# Side-chain replacements in a minibinder against RutC

The starting design was a 90-residue minibinder directed at the aminoacrylate peracid reductase RutC from Acidobacteriota. All structures and outcomes described here came from computational prediction, and none was measured in an experiment.

Target sequence: MNRRLLLLGAAGALTAGAAETNKPVKVAGGWKIGNLYYTSGLTGVRPEARKDPLAFGGDIKEQTRRTLEAHKKNLESLGSSLENVIKVTVFLADVKTEKNAMNEVYAEFFPRNPPSRSAFGVEFPDTATRVEIELVAWVP

Starting design: SVKYTTLKIRLESPKMDEKLAYPFARKILKFFLENGKPKKIDRMKSELEPGKVVFILKLKNASKQLVKDLVKVIRDFAKEKGVKAKIKVQ

The binder lay mostly against target loops. Along its first helix, Tyr22 rested on target Leu54, while Ala25, Arg26 and Leu29 gathered around target Thr127. Lys30 formed a salt bridge with target Asp94, and Leu33 met target Asp94, Thr97 and Glu98.

On the binder's second strand, Asp42, Met44 and Ser46 hydrogen-bonded to target Arg46, Phe56 and Asp52, respectively. Binder Leu29 and Ile41 also leaned on target Phe56, and binder Ser46 and Phe55 on target Leu54. Each trial was compared with the best design so far, called the parent.

## 1. Tyr22Leu

With Tyr22Leu, computed binding went up sharply. Leucine kept the first helix in contact with target Leu54 and also reached Asp126. Binder Arg26 left target Thr127 and hydrogen-bonded to the backbone of Phe124. The smaller hydrophobic side chain probably fitted between the two target loops better than the aromatic ring. This variant became the parent.

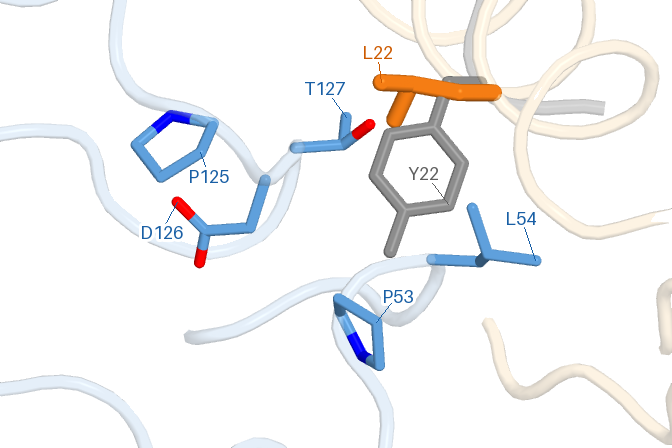
Tyr22Leu near target Leu54 and Asp126, with the old side chain in gray, the new one in orange and target residues in blue. Throughout, dashed lines are the polar contacts of just the one model drawn; the discussion ignores those that don't recur across predictions.

## 2. Arg43Ser/Phe77Leu

The Arg43Ser/Phe77Leu variant was predicted to bind better. Strand position 43 only grazed the target before and after, and position 77, in the second helix, made no lasting contact. The gains lay elsewhere: binder Glu18, Ala21 and Arg26 now met target Pro53, Leu54 and Thr127, respectively. The binder may have settled differently, but neither replacement could be credited alone. Both were carried forward.

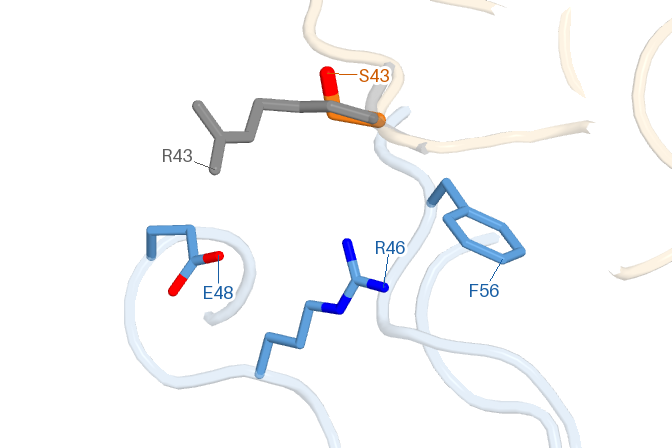
Arg43Ser with target Arg46, Glu48 and Phe56.

## 3. Leu22Ser/Ala25Val

Leu22Ser/Ala25Val ranked far lower than the parent. Serine scarcely reached the target, whereas valine retained alanine's contacts with target Leu54 and Thr127. Binder Arg26 lost its salt bridge to target Glu123 and its hydrogen bond to Phe124. Loss of leucine's nonpolar bulk was a plausible cause, although crowding by valine could have contributed.

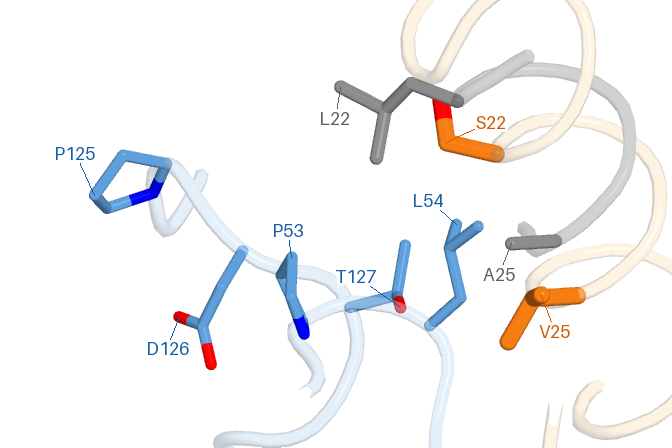
Leu22Ser/Ala25Val beside target Leu54, Asp126 and Thr127.

## 4. Leu22Ile/Ser43Trp

Predicted affinity was much lower for Leu22Ile/Ser43Trp. In the parent, Leu22 sat against target Leu54 and Asp126, and Ser43 brushed target Arg46 and Phe56. The variant could not be placed reliably on the target, so there were no new contacts to explain the drop or separate the two replacements.

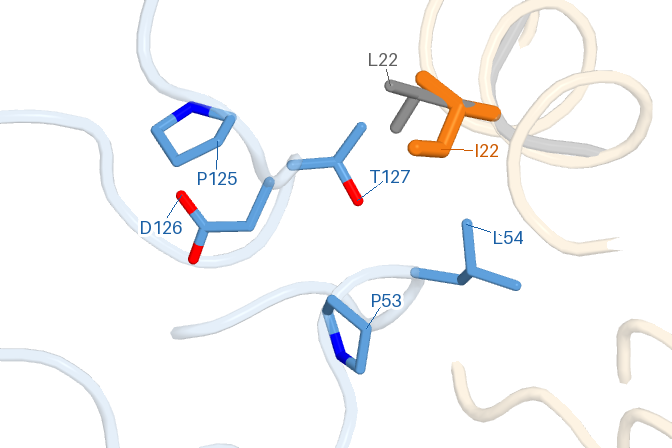
Leu22Ile, laid onto the parent's pose, with target Leu54 and Asp126.

## 5. Leu33Val/Met44Leu

Leu33Val/Met44Leu sent computed binding steeply down. The shorter valine still touched target Glu98 but lost Asp94, and binder Glu34 came close to that aspartate, a potentially repulsive pairing. Leu44 preserved the backbone hydrogen bond with target Phe56 and added packing against Ala55 and Phe56. The contacts suggested trouble around position 33, without clearing Leu44 of a role.

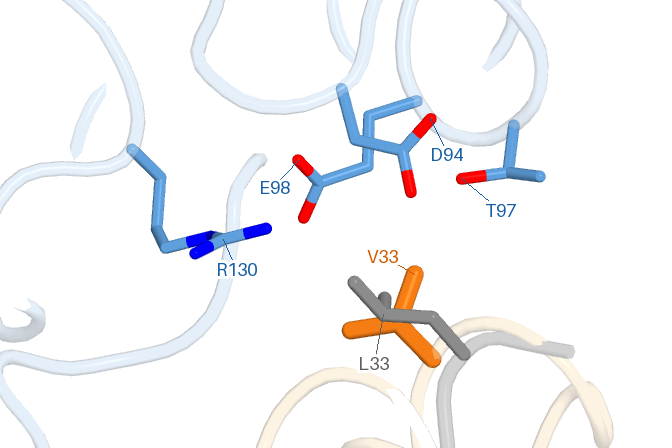
Leu33Val among target Asp94, Thr97, Glu98 and Arg130.

## 6. Glu18Ile

Glu18Ile raised predicted affinity. At this position early in the first helix, glutamate had contacted only target Pro53, while isoleucine covered both Pro53 and Leu54. A hydrophobic side chain probably suited this nonpolar patch better than a carboxylate, which is costly to withdraw from water. The variant became the new parent.

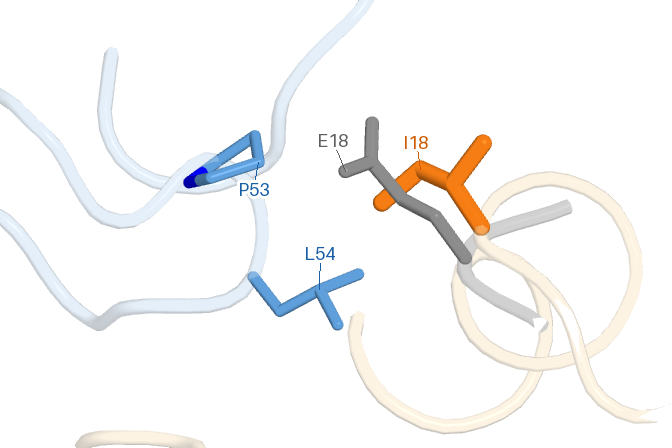
Glu18Ile next to target Pro53 and Leu54.

## 7. Leu22Val

The Leu22Val variant was predicted to bind worse. Valine held on to target Leu54 but no longer reached Asp126, and binder Arg26 lost contact with target Thr127. One carbon shorter than leucine and less favorable in a helix, valine seemed unable to span the two loops.

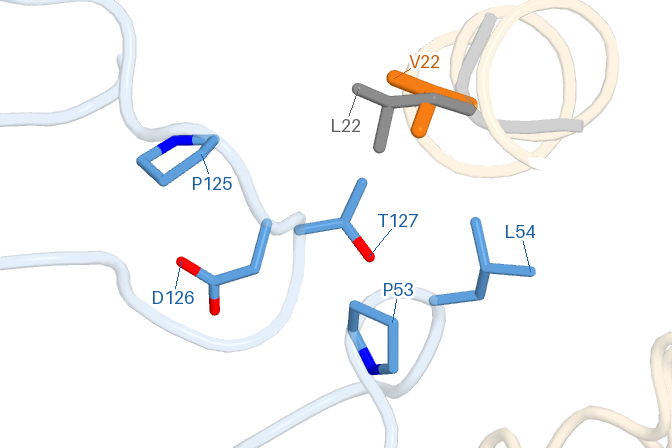
Leu22Val with target Leu54, Asp126 and Thr127.

## 8. Ile18Val

Ile18Val left computed binding about the same, and the parent was retained. Valine only skimmed target Pro53 and Leu54, where isoleucine had made fuller contact. This suggested that the earlier gain at position 18 owed more to replacing glutamate with something nonpolar than to close packing.

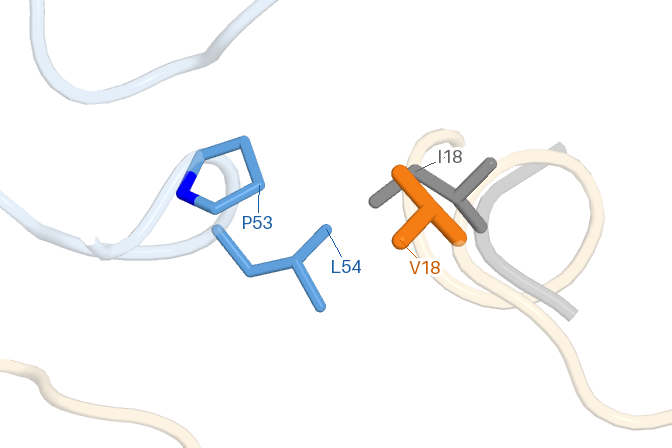
Ile18Val beside target Pro53 and Leu54.

## 9. Ile41Val

Ile41Val ranked level with the parent and was not adopted. From the loop before the binder's second strand, either side chain lay against target Phe56. Isoleucine's extra carbon apparently added little to this hydrophobic contact.

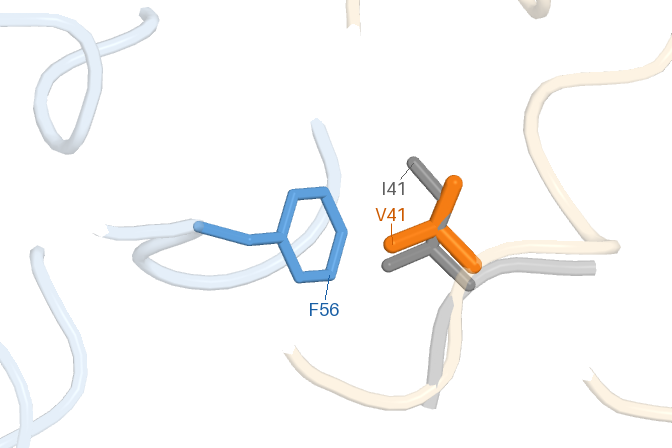
Ile41Val and target Phe56.

## 10. Asp42Lys

Predicted affinity was essentially unchanged by Asp42Lys, so aspartate stayed. Both residues hydrogen-bonded to target Arg46 through the binder's backbone. Because that bond did not use the binder's side chain, it could plausibly tolerate even a reversal of charge.

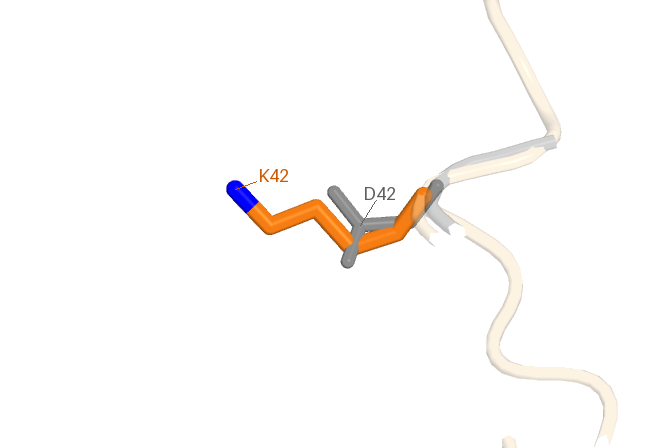
Asp42Lys, with no target residue near enough to be drawn.

## 11. Asp42Glu/Met44Lys

The Asp42Glu/Met44Lys variant was predicted to bind far worse. Position 42 lost its bond to target Arg46. Lys44 gave up the backbone pairing with target Phe56, instead touching Leu54 and hydrogen-bonding to its backbone. Since position 42 had tolerated a more drastic change, Met44Lys was the likelier cause, though it was not tested alone.

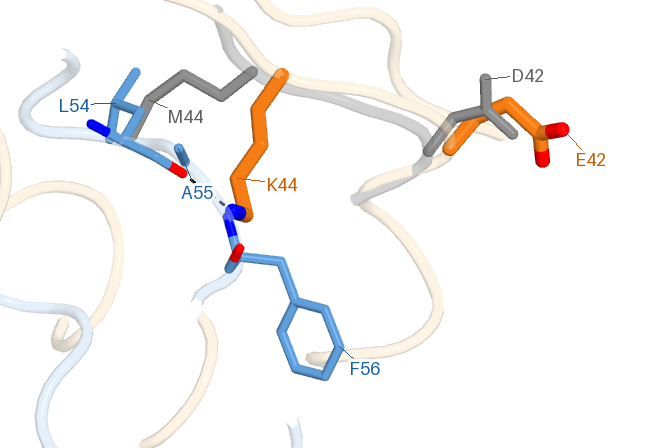
Asp42Glu/Met44Lys near target Leu54, Ala55 and Phe56, with the parent laid onto the new pose.

## 12. Leu33Ser

Computed binding went down with Leu33Ser. This first-helix position kept its contact with target Glu98 but lost Asp94. Even acidic residues offer carbon atoms to pack against, and the small, polar serine probably covered them less well than leucine.

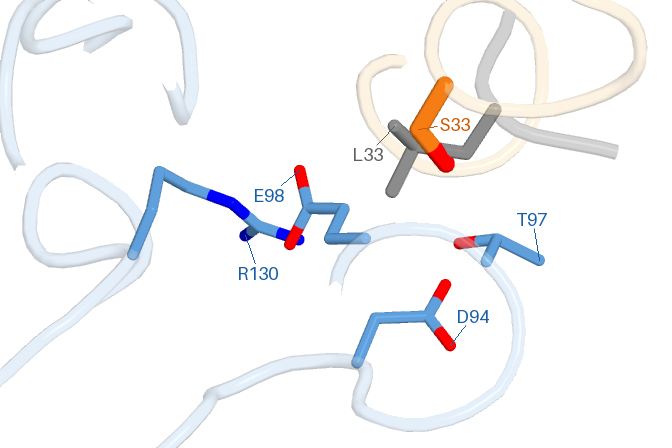
Leu33Ser with target Asp94, Thr97, Glu98 and Arg130.

## 13. Met44Tyr

Met44Tyr lowered predicted affinity greatly. Tyrosine spread over target Leu54, Ala55 and Phe56 and hydrogen-bonded to the Leu54 backbone, but the backbone pairing with Phe56 disappeared. Binder Leu33, Ile41 and Asp42 also lost their respective contacts with target Asp94, Phe56 and Arg46. Accommodating the ring appeared to displace the strand, at a cost its new contacts did not repay.

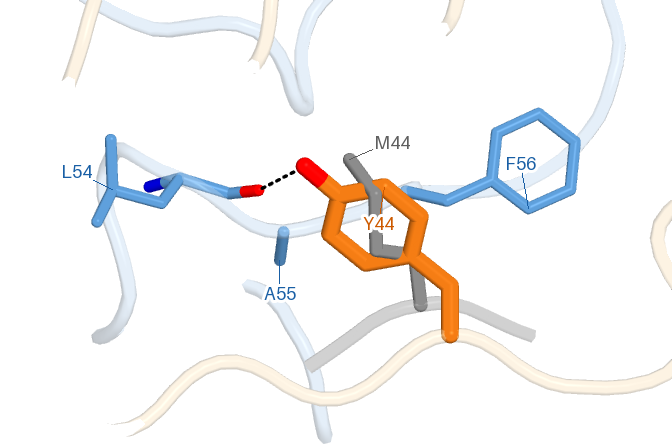
Met44Tyr alongside target Leu54, Ala55 and Phe56.

## 14. Ile18Met

Ile18Met made no appreciable difference to computed binding, and isoleucine was kept. Methionine covered the same target residues, Pro53 and Leu54. As with valine, nonpolar character seemed to matter more here than exact shape.

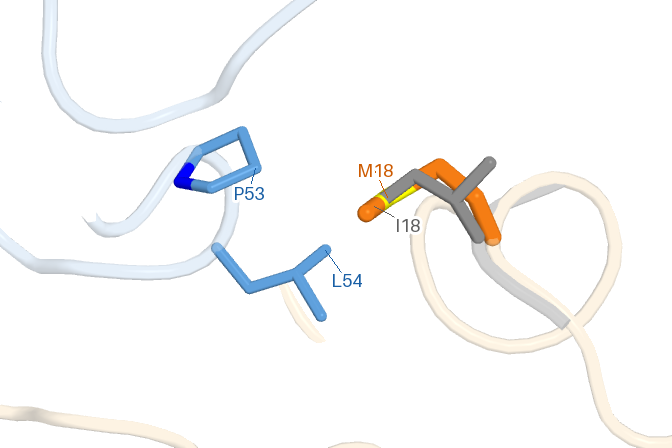
Ile18Met near target Pro53 and Leu54.

## 15. Ile41Lys

Ile41Lys ranked lower than the parent. The loop position lost target Phe56, and lysine found no stable partner. Binder Pro38 met Phe56 instead, and the backbone of binder Lys40 bonded to target Arg46. This rearrangement apparently failed to make up for the hydrophobic contact that isoleucine or valine had supplied.

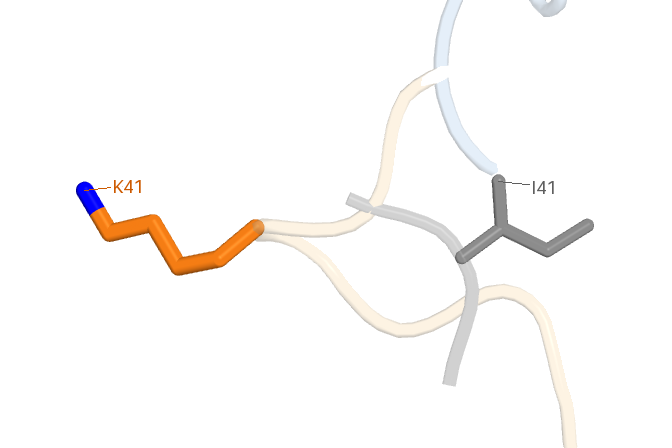
Ile41Lys, with the parent laid onto the new pose and no target residue close enough to show.

## 16. Leu33Tyr

With Leu33Tyr, the design was predicted to bind worse. Tyrosine kept target Glu98 and reached Arg130, forming a hydrogen bond there. However, it left target Asp94, and binder Lys30 lost its salt bridge to that residue. The losses at Asp94 probably outweighed the new bond.

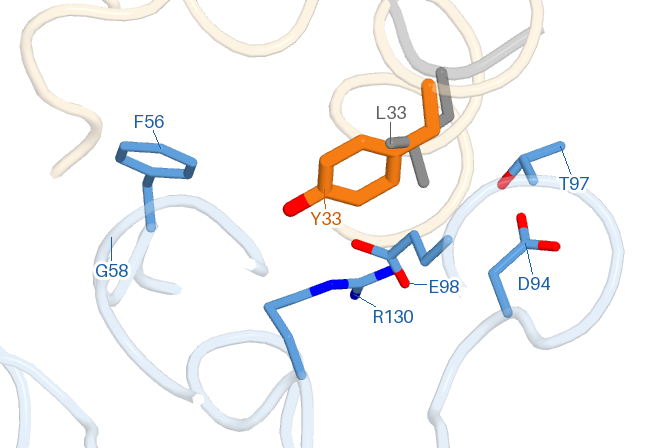
Leu33Tyr among target Phe56, Asp94, Glu98 and Arg130.

## 17. Ser46Lys

Computed binding fell a long way with Ser46Lys. The strand kept its backbone bond to target Asp52 and its contact with Leu54, but serine's side-chain hydrogen bond to Asp52 gave way to packing and a salt bridge. Binder Ala21 also lost target Leu54. Despite its complementary charge, lysine may have been too long for a site where serine allowed a close approach.

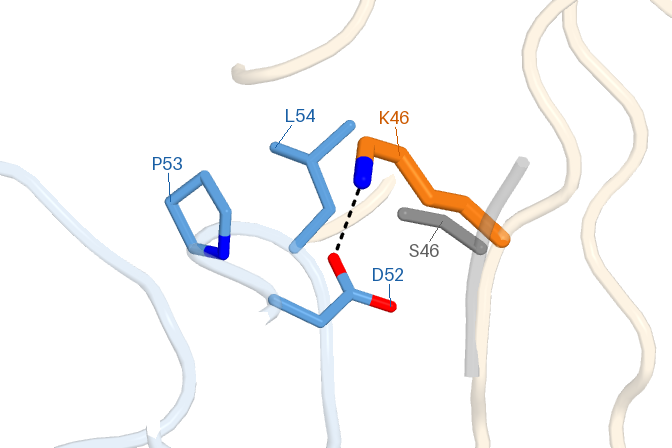
Ser46Lys with target Asp52, Pro53 and Leu54.

## 18. Ser43Asn

Ser43Asn ranked about the same as the parent, which stayed in place. Like serine, asparagine made only glancing contact with target Arg46 and Phe56. Exchanging small polar residues at the interface's edge probably disturbed little.

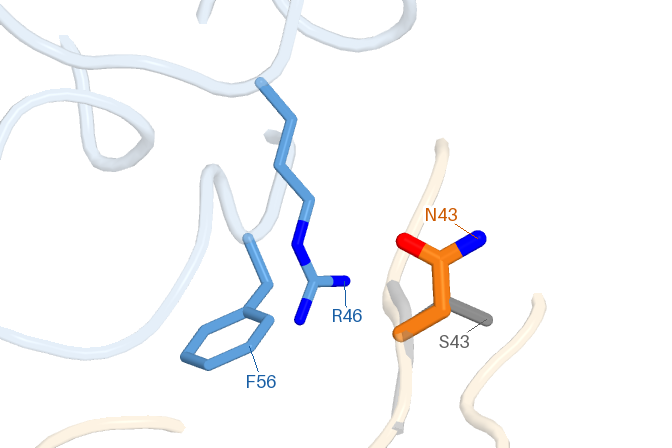
Ser43Asn beside target Arg46 and Phe56.

## 19. Leu33Phe

Predicted affinity was far lower with Leu33Phe. The ring lost both of leucine's target partners, Asp94 and Glu98, and lay against Phe56 and Arg130 instead. Unlike tyrosine, it neither retained Glu98 nor offered a hydroxyl to Arg130, which may explain the larger penalty.

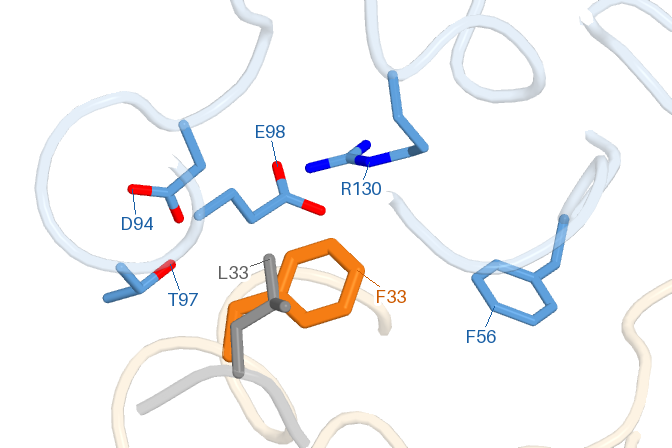
Leu33Phe with target Phe56, Asp94, Glu98 and Arg130.

## The best design and what the target wants

The best design was the parent established in trial 6, carrying Glu18Ile/Tyr22Leu/Arg43Ser/Phe77Leu. It was predicted to bind far better than the start, and its interface was modelled with confidence.

Final design: SVKYTTLKIRLESPKMDIKLALPFARKILKFFLENGKPKKIDSMKSELEPGKVVFILKLKNASKQLVKDLVKVIRDLAKEKGVKAKIKVQ

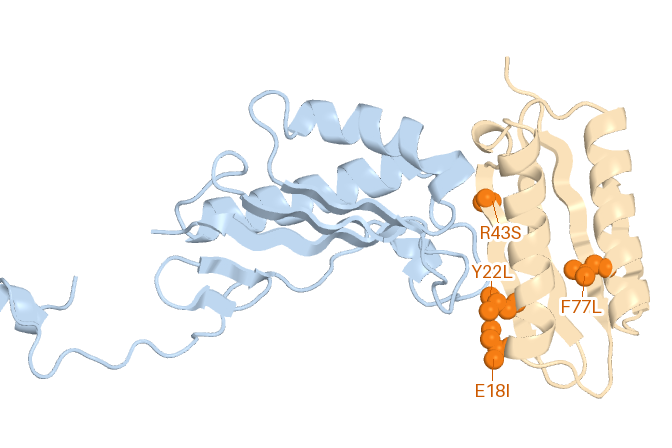
The final complex, with the target in pale blue, the binder in pale orange and the side chains changed from the start as orange spheres.

The predictions favored aliphatic side chains around target Pro53, Leu54 and Phe56. Binder position 18 accepted isoleucine, valine or methionine, and position 41 isoleucine or valine. Positions 22 and 33 were more selective: leucine ranked highest at both, spanning target Leu54 and Asp126 from the first, and Asp94 and Glu98 from the second. Binder Arg26 and Lys30 added salt bridges to target Glu123 and Asp94, although neither was itself varied.

Along the binder's second strand, the predictions favored Met44, with its backbone paired to target Phe56, and the small Ser46 bonded to target Asp52. Positions 42 and 43 allowed some variation. The choices to avoid, by computed binding, were glutamate at 18, lysine at 41 or 46, shorter or aromatic residues at 22 and 33, and tyrosine or probably lysine at 44. A new hydrogen bond or salt bridge was no assurance of higher predicted affinity when established contacts were lost with it.